Client: The target is UPF0248 protein PF1300 from Pyrococcus furiosus: MRKGSVKEVLAKIKYDPRENEEDYFIIIEHRGSYGNVRKIPVSLIELGHGYFFVGETQIPYHRILKVVRKDGRVVWESRKRGLK

The starting binder is a nanobody: EVQLVESGGGLVQPGGSLRLSCAASGFSFGAVFDIGWVRRAPGKGEELVAYFDRYLDQTDYADSVKGRFTISADISKNTAYLQMNSLRVEDTAVYYCAKDWYYLERIFKHWGQGTLVTVSS

In silico complex, binder last:
């Protein structure tokens, strides 16, 4: 598992021409419920300074639990423990 | 680059069965994917009838089709399926295979061209 900010990982996925954003997904914590997660294709997000966007919805980066590749490899994971 | 091609539609009598296929290209079904089947009846809106997310191990069906329809995927053939049993006239619709669910906007990023299913006596 690589270390670094999730924004840097997502920026590489979206903007490095050697990457294909269609191969990657983020797993986010859904507000209001522990263990309730959602999977969002990286191709559907747009990166902002302190937040990313899914359509018109603004979501803080700290809600991202992990970034996964289509083969199941976890390329970034939050260091949170005991929280979901 | 991502392409989804549906097949298996046709005319079937009420109570019959049909299996729809969705062949994928430009990406591979692997450890992380999702696929859905959406239908549009003439003059009606879209209805998500079946959804499968492999990574989250999530399968959902519309109430109108529960117990009658089954979504599945064959990773080795890069193909998803919708098995449709006990068909009813109200199941008549164009069926679309779709991928990459965008839950906040309730839409998929990638869509096939659709296959027509007609249920009529």
């Amino acid at each position: 598992m690589r270390k670094g900010s999730v924004k840097e990982v997502l920026a590489k996925i979206k903007y490095d021409p050697r990457e294909n954003e269609e191969d990657y997904f983020i797993i986010i914590e859904h507000r209001g419920s522990y263990g309730n997660v959602r999977k969002i294709p990286v191709s559907l997000i747009e990166l902002g300074h302190g937040y990313f966007f899914v359509g018109e919805t603004q979501i803080p980066y700290h809600r991202i639990l992990k970034v996964v590749r289509k083969d199941g490899r976890v390329v970034w994971e939050s260091r949170k423990r005991g929280l979901k | 680059e991502v392409q989804l091609v549906e097949s298996g539609g046709g005319l079937v009598q009420p109570g019959g069965s049909l299996r729809l296929s969705c062949a994928a290209s430009g990406f591979s079904f692997g450890a992380v994917f999702d696929i859905g089947w959406v239908r549009r009846a003439p003059g009606k809106g879209e209805e998500l009838v079946a959804y499968f997310d492999r990574y989250l191990d999530q399968t959902d069906y519309a109430d109108s089709v529960k117990g009658r329809f089954t979504i599945s995927a064959d990773i080795s053939k890069n193909t998803a399926y919708l098995q449709m049993n006990s068909l009813r006239v109200e199941d008549t619709a164009v069926y679309y295979c779709a991928k990459d669910w965008y839950y906040l906007e309730r839409i998929f990023k990638h869509w096939g061209q659709g296959t027509l299913v007609t249920v009529s006596s």

How does it sit on the target?

Consultant: All structures and outcomes here come from comparing computed predictions, not from measurements. Numbering is sequential along each chain.

The binder's CDR loops cover a site made largely of strands. Its D34 in CDR1 and D53 in CDR2 form salt bridges with target K39, while its V32, Y55 and L56 pack around that lysine. In CDR3, Y103 lies against target H30, R38 and I40, and binder K109 pairs with target E22.

Client: Does A31P+W101Y strengthen the binder's hold in the first trial?

Consultant: Yes, predicted binding strengthens, and both substitutions carry forward. P31 rests on target D71 as alanine did, and Y101, like the tryptophan, only grazes target K39 and P41. Proline may stiffen CDR1, but the contacts don't explain the gain or single out either change.

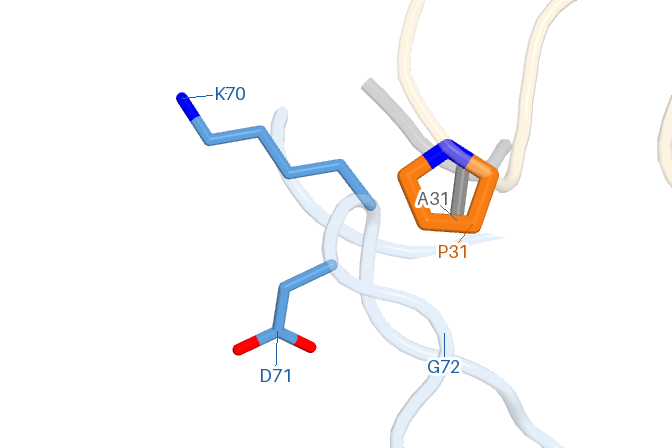
A31P beside target K70, D71 and G72, with the old side chain gray, the new one orange and the target's residues blue. Each close-up shows one of several predicted models, with close polar atoms joined by dashes; the discussion ignores those that don't recur across predictions.

Client: Does binding survive Y102F+L104F intact?

Consultant: Yes, it is predicted to stay about level, so the best design so far stands. Y102 only brushed target L44, whereas F102 packs against L44, V54 and G55. Binder position 104 extends its reach from target T57 to I28, I40 and I59. This wider hydrophobic contact brings no net benefit.

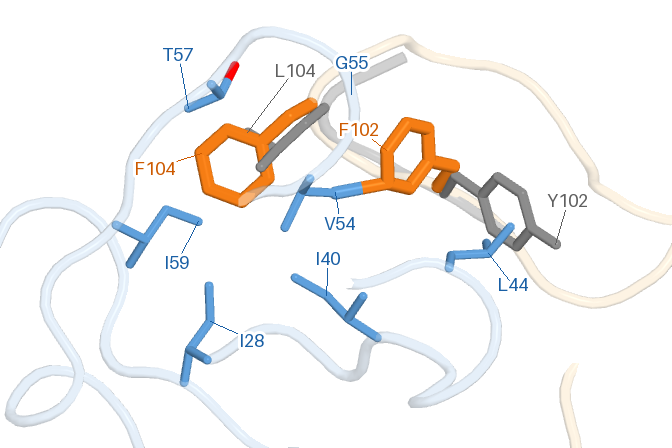
Y102F+L104F among target I28, I40, L44, V54, T57 and I59.

Client: Could you check whether V32Q+D53Y gives the target a stronger partner?

Consultant: No, a far weaker one is predicted, with no reliable placement. V32 sat among target F25, K39, V68 and K70, and binder D53 paired with K39. A polar glutamine in that largely nonpolar niche, the lost charge at 53, or both could be responsible.

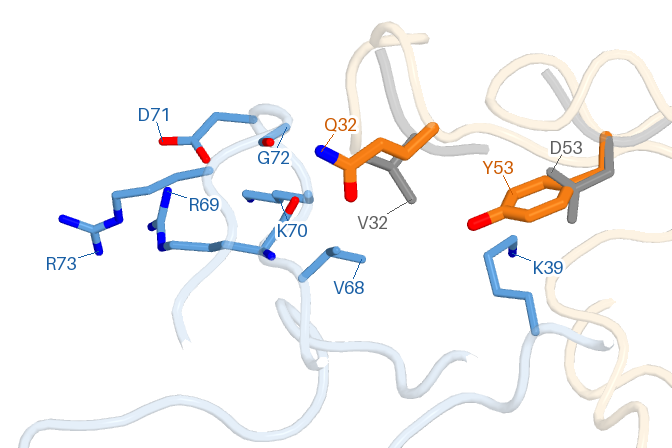
V32Q+D53Y laid onto the earlier pose, near target K39, V68 and K70.

Client: Compared with the best design so far, does Y55V+K109T improve binding?

Consultant: No, computed binding declines sharply, and the binder's position becomes uncertain. Y55 lay on target I27 and V68 and hydrogen-bonded to K66, while binder K109 bonded to target E22 and S43. Both replacements are probably too short to keep those links.

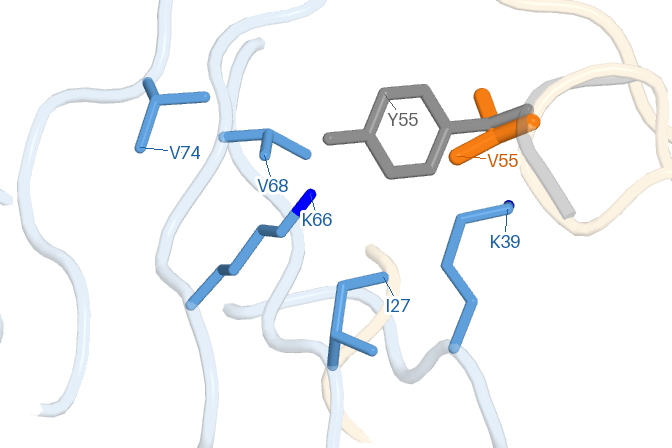
Y55V laid onto the earlier pose, near target I27, K66 and V68.

Client: Could K109E cost the binder some grip?

Consultant: Yes, the modelled grip loosens. The salt bridge to target E22 and hydrogen bond to S43 disappear, leaving the glutamate skimming target L44. Binder D100 no longer sits near the like-charged E22, and binder L104 picks up target H30, but that doesn't compensate. This acidic spot appears to want a positive partner.

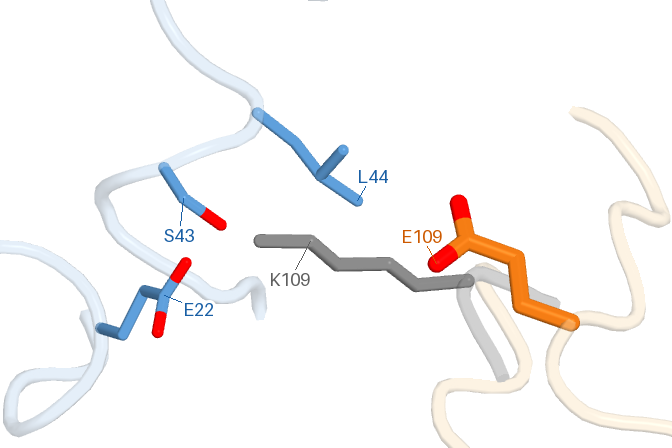
K109E beside target E22, S43 and L44.

Client: Tell me whether Q58R+Y102S gains or loses affinity.

Consultant: It gains predicted affinity and becomes the best design so far. Q58 had no steady contact, while R58 approaches target R38 despite their like charges. S102 touches the target only lightly, as tyrosine did. Nearby, binder L104 gains target I59 and binder E105 gains target V54. Serine may let CDR3 settle closer, though neither substitution is tested alone.

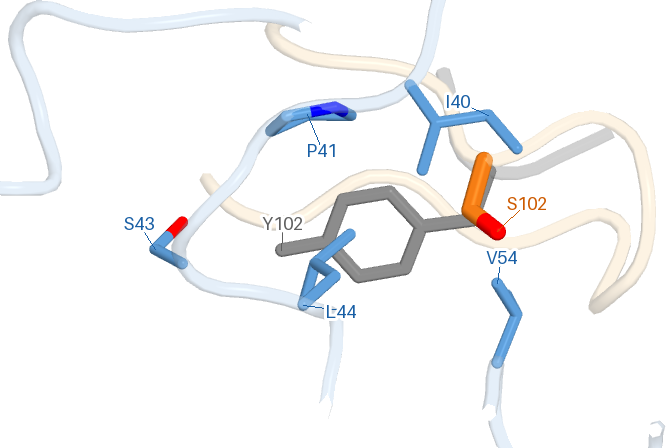
Y102S near target I40, L44 and V54.

Client: Does D53Y+R58Q strengthen the hold?

Consultant: No, predicted binding gets much weaker, and no convincing complex emerges. Position 58 reverts to glutamine, and position 53 loses the acid that paired with target K39. D53Y has now featured in two heavy losses, which casts suspicion on it without isolating it.

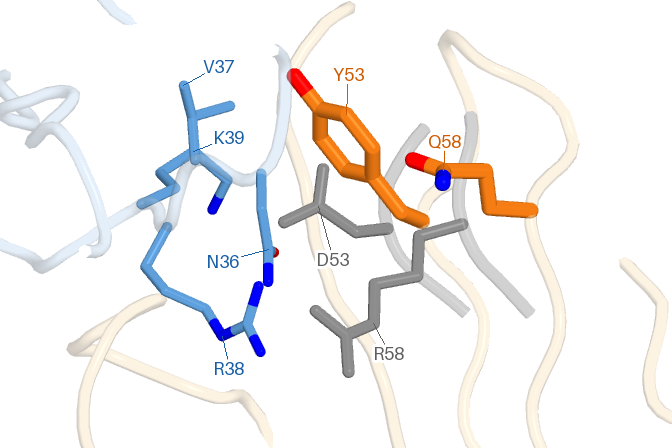
D53Y+R58Q laid onto the earlier pose, near target R38 and K39.

Client: Does binding survive V32A+E105L intact?

Consultant: No, it weakens greatly in the prediction. A32 keeps target F25 and K70 but loses V68, and its backbone hydrogen bond to K70 gives way to one with K39. L105 keeps target V54 but loses G55. Binder D34 also loses its salt bridge, and Y55 its hydrogen bond, so the disturbance spreads beyond the substituted sites.

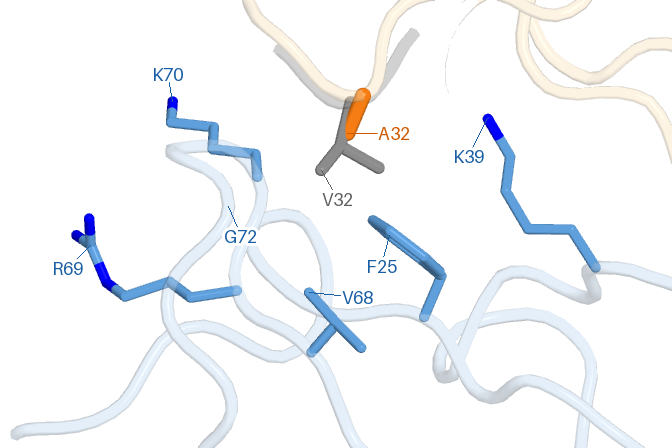
V32A among target F25, K39, V68 and K70.

Client: Would P31G+R58Q give the target a stronger partner?

Consultant: No, a much weaker one is expected, with no dependable binding geometry. P31 rested on target D71, and R58 lay near target R38. Glycine could make CDR1 too flexible, but the reversion at 58 may contribute too.

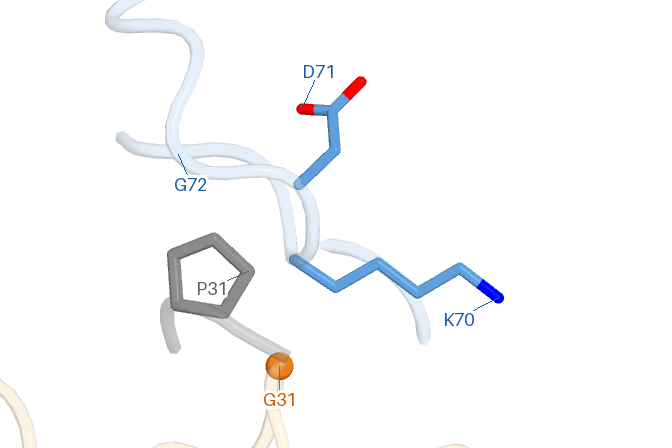
P31G laid onto the earlier pose, near target K70, D71 and G72.

Client: Does the F33L+Y55W version bind better than the best design so far?

Consultant: No, modelled binding declines steeply, and the binder can't be placed with confidence. F33 only grazed target K39, whereas Y55 packed against target I27, K39 and V68 and bonded to K66. Tryptophan is bulkier and lacks the hydroxyl, so it may fit poorly, while F33L could alter the shape of CDR1.

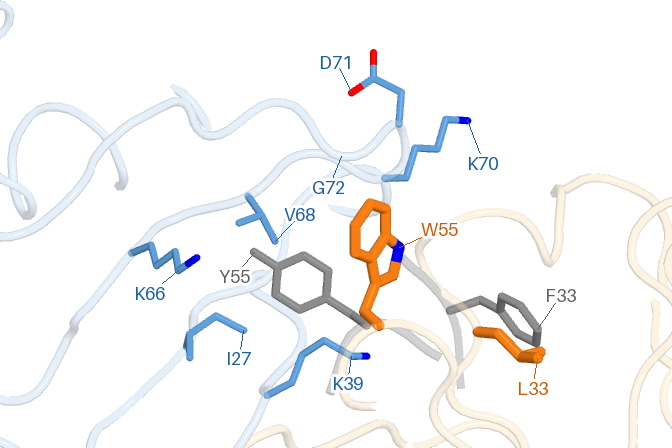
F33L+Y55W laid onto the earlier pose, near target I27, K39, K66 and V68.

Client: Could E105L alone cost the binder some grip?

Consultant: Yes, the predicted grip loosens greatly. Glutamate lay against target V54 and G55, but leucine meets target H30 instead. Binder V32 loses its backbone bond to target K70, and binder D100 leaves target P41 and E22. That suggests the hydrophobic replacement shifts the whole binding arrangement.

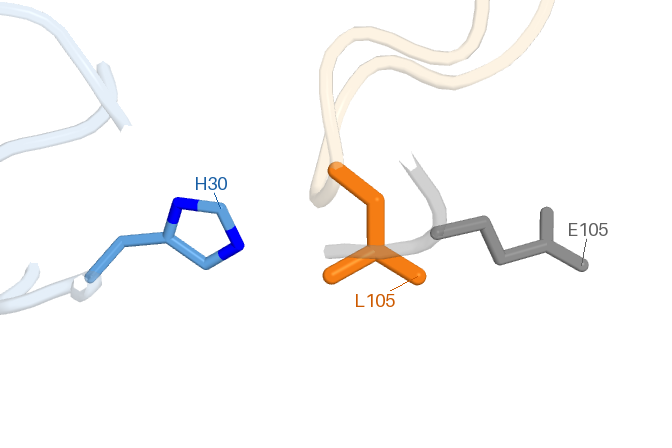
E105L near target H30, with the old binder laid onto the new pose.

Client: Does I107Q gain or lose affinity?

Consultant: It gains computed affinity and is carried forward. Neither isoleucine nor glutamine has steady target contact at this CDR3 position, although binder L104 now packs against target T57. A polar side chain may favor a useful loop shape, but direct contacts don't explain the result.

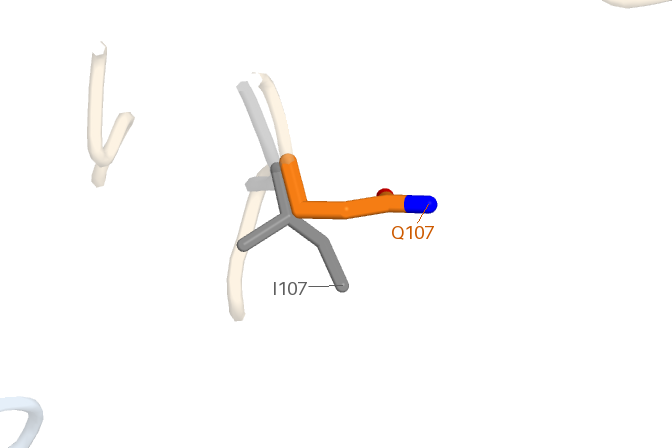
I107Q, with no target residue close enough to be drawn.

Client: Does D34E+R58E strengthen the hold?

Consultant: No, predicted binding is far weaker, with no trustworthy pose. D34 paired with target K39, and R58 packed against target R38. On charge alone, E34 should keep its partner and E58 should attract R38. The longer acid at 34 or lost arginine packing at 58 may matter more.

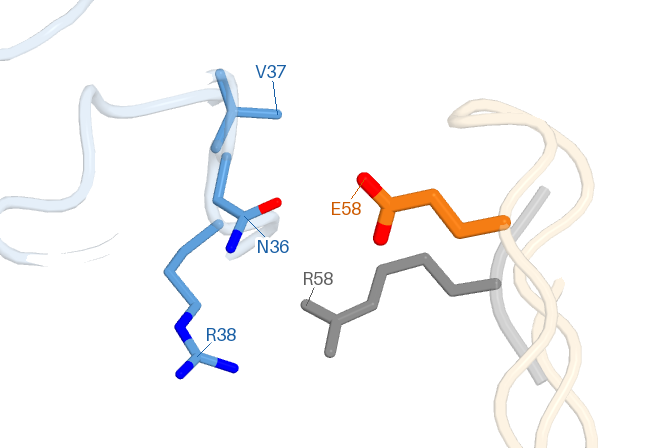
R58E beside target N36, V37 and R38.

Client: Does binding survive D34G+Y103L intact?

Consultant: No, it is predicted to weaken severely, leaving the arrangement unresolved. Glycine cannot form the salt bridge to target K39. Leucine replaces a broad ring that covered target I28, H30, R38 and I40. Either loss could be costly.

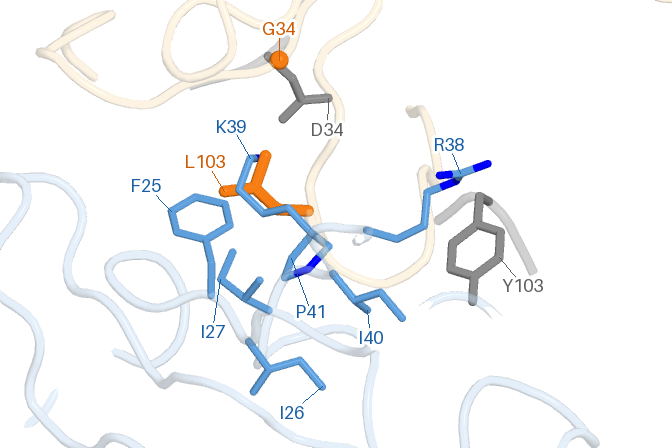
D34G+Y103L laid onto the earlier pose, near target R38, K39 and I40.

Client: Could you check whether Y55S makes a stronger partner?

Consultant: No, a far weaker one is computed, with no settled placement. Serine keeps a hydroxyl, but probably can't reach target K66 or cover I27, K39 and V68 as the ring did. This trial isolates position 55, and it fits the losses in the variants carrying valine or tryptophan there.

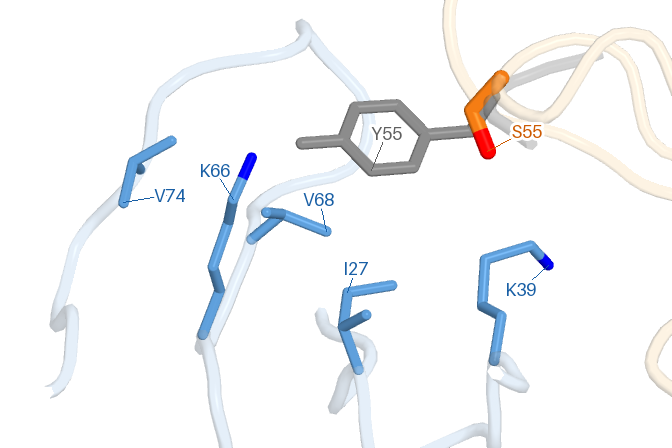
Y55S laid onto the earlier pose, near target I27, K39, K66 and V68.

Client: Against the best design so far, does P31Y improve binding?

Consultant: No, predicted binding falls a long way, and the pose becomes unreliable. Proline's contact was simply with target D71, so its value may lie in being compact and restricting the backbone. Tyrosine could crowd that target loop or unsettle the binder's neighboring V32.

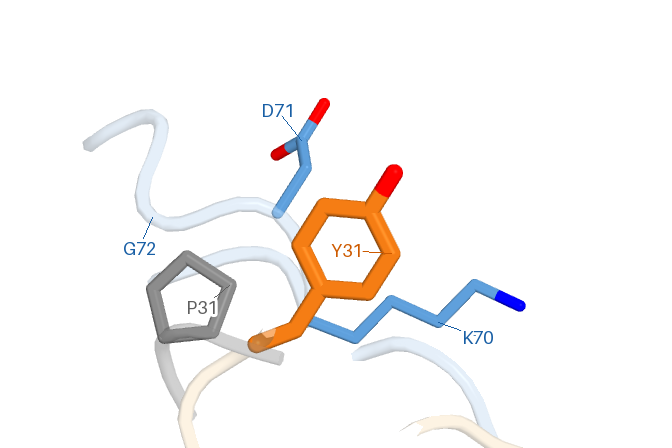
P31Y laid onto the earlier pose, near target K70, D71 and G72.

Client: Could P31A+Y103F cost some grip?

Consultant: Yes, the modelled grip loosens drastically, with no credible complex. Alanine restores the starting residue beside target D71, and phenylalanine removes only the hydroxyl from the ring against target I28, H30, R38 and I40. Proline's rigidity or that hydroxyl may matter, but the contacts don't explain so large a drop.

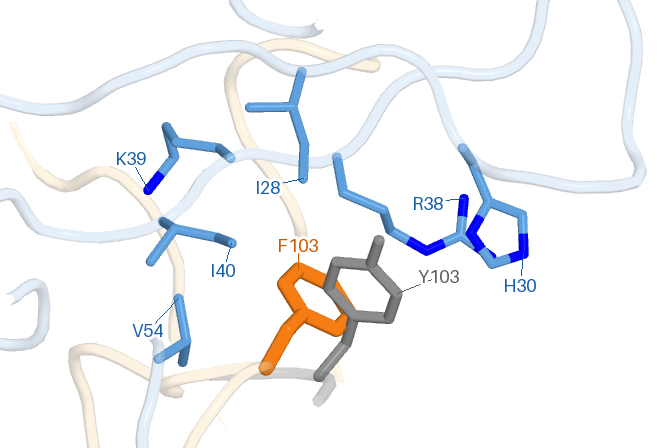
Y103F laid onto the earlier pose, near target I28, H30, R38 and I40.

Client: Tell me whether L56Q+K109V gains or loses affinity.

Consultant: It loses a great deal of predicted affinity, and its placement is doubtful. L56 lay along target V37, R38 and K39, where polar glutamine may pack less well. Valine cannot reproduce K109's bonds to target E22 and S43, which K109E also lost.

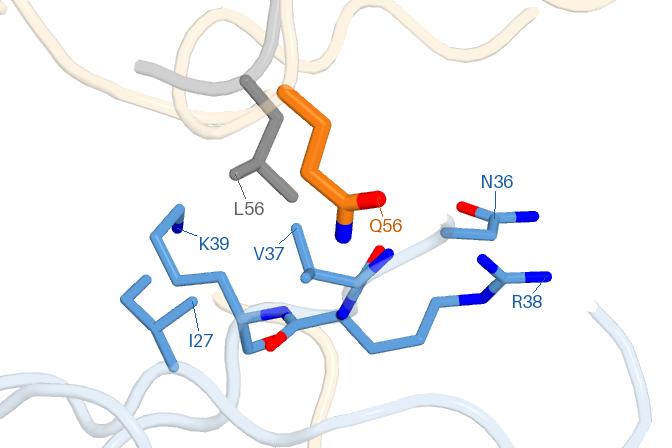
L56Q laid onto the earlier pose, near target V37, R38 and K39.

Client: Does V32P+D100F strengthen the hold?

Consultant: No, computed binding gets far weaker, with no clear way of docking. Proline lacks an amide hydrogen and constrains the backbone, so it may disrupt V32's packing and its backbone bond to target K70. D100F removes a like charge near target E22 but adds bulk by P41. Their effects can't be separated.

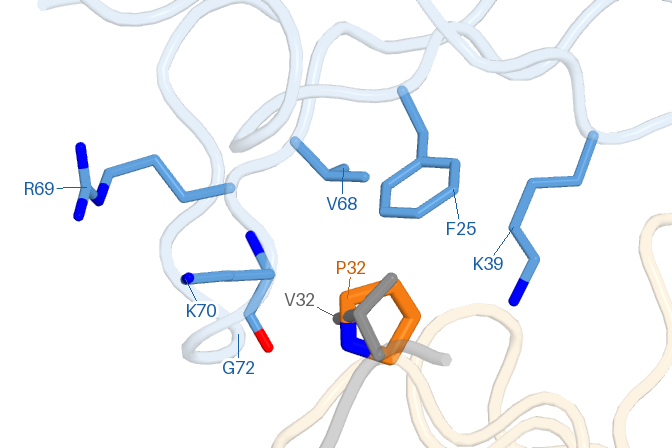
V32P among target F25, K39, V68 and K70.

Client: Which design comes out best overall?

Consultant: The one carrying A31P+Q58R+W101Y+Y102S+I107Q. It is predicted to bind far better than the start, with moderate confidence in its interface.

Its sequence is: EVQLVESGGGLVQPGGSLRLSCAASGFSFGPVFDIGWVRRAPGKGEELVAYFDRYLDRTDYADSVKGRFTISADISKNTAYLQMNSLRVEDTAVYYCAKDYSYLERQFKHWGQGTLVTVSS

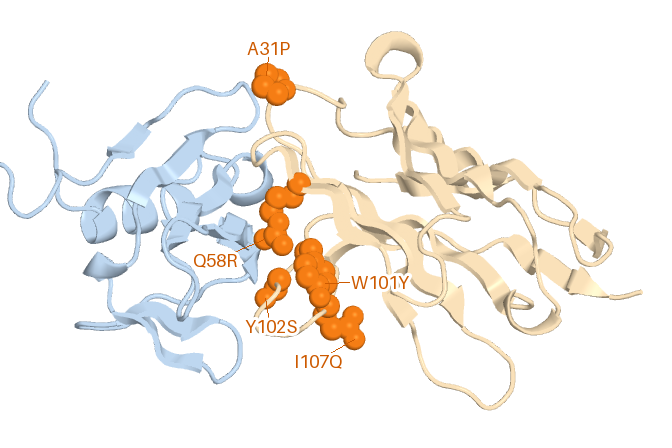
The whole final complex, with the target pale blue, the binder pale orange and side chains that differ from the start as orange spheres.

Client: What does this target want from a binder?

Consultant: The predictions favor surrounding target K39 with aspartates at binder positions 34 and 53, and with nonpolar packing from binder V32, Y55 and L56. V32 also bonds to the target backbone, and Y55 to target K66. They favor proline at binder position 31 and, in CDR3, tyrosine at 103, glutamate at 105, polar glutamine at 107, and lysine at 109 facing target E22.

Single substitutions support the choices at 31, 55, 105, 107 and 109. The others, including R58, Y101 and the small S102, rest on paired changes and are less certain.

The predictions argue against bulk at 31, shrinking 55, leucine at 105, reversing the charge at 109, or disturbing the acids around target K39. Extra aromatic packing at 102 and 104 brings no predicted gain, so preserving the polar pairings looks more useful than adding hydrophobic surface.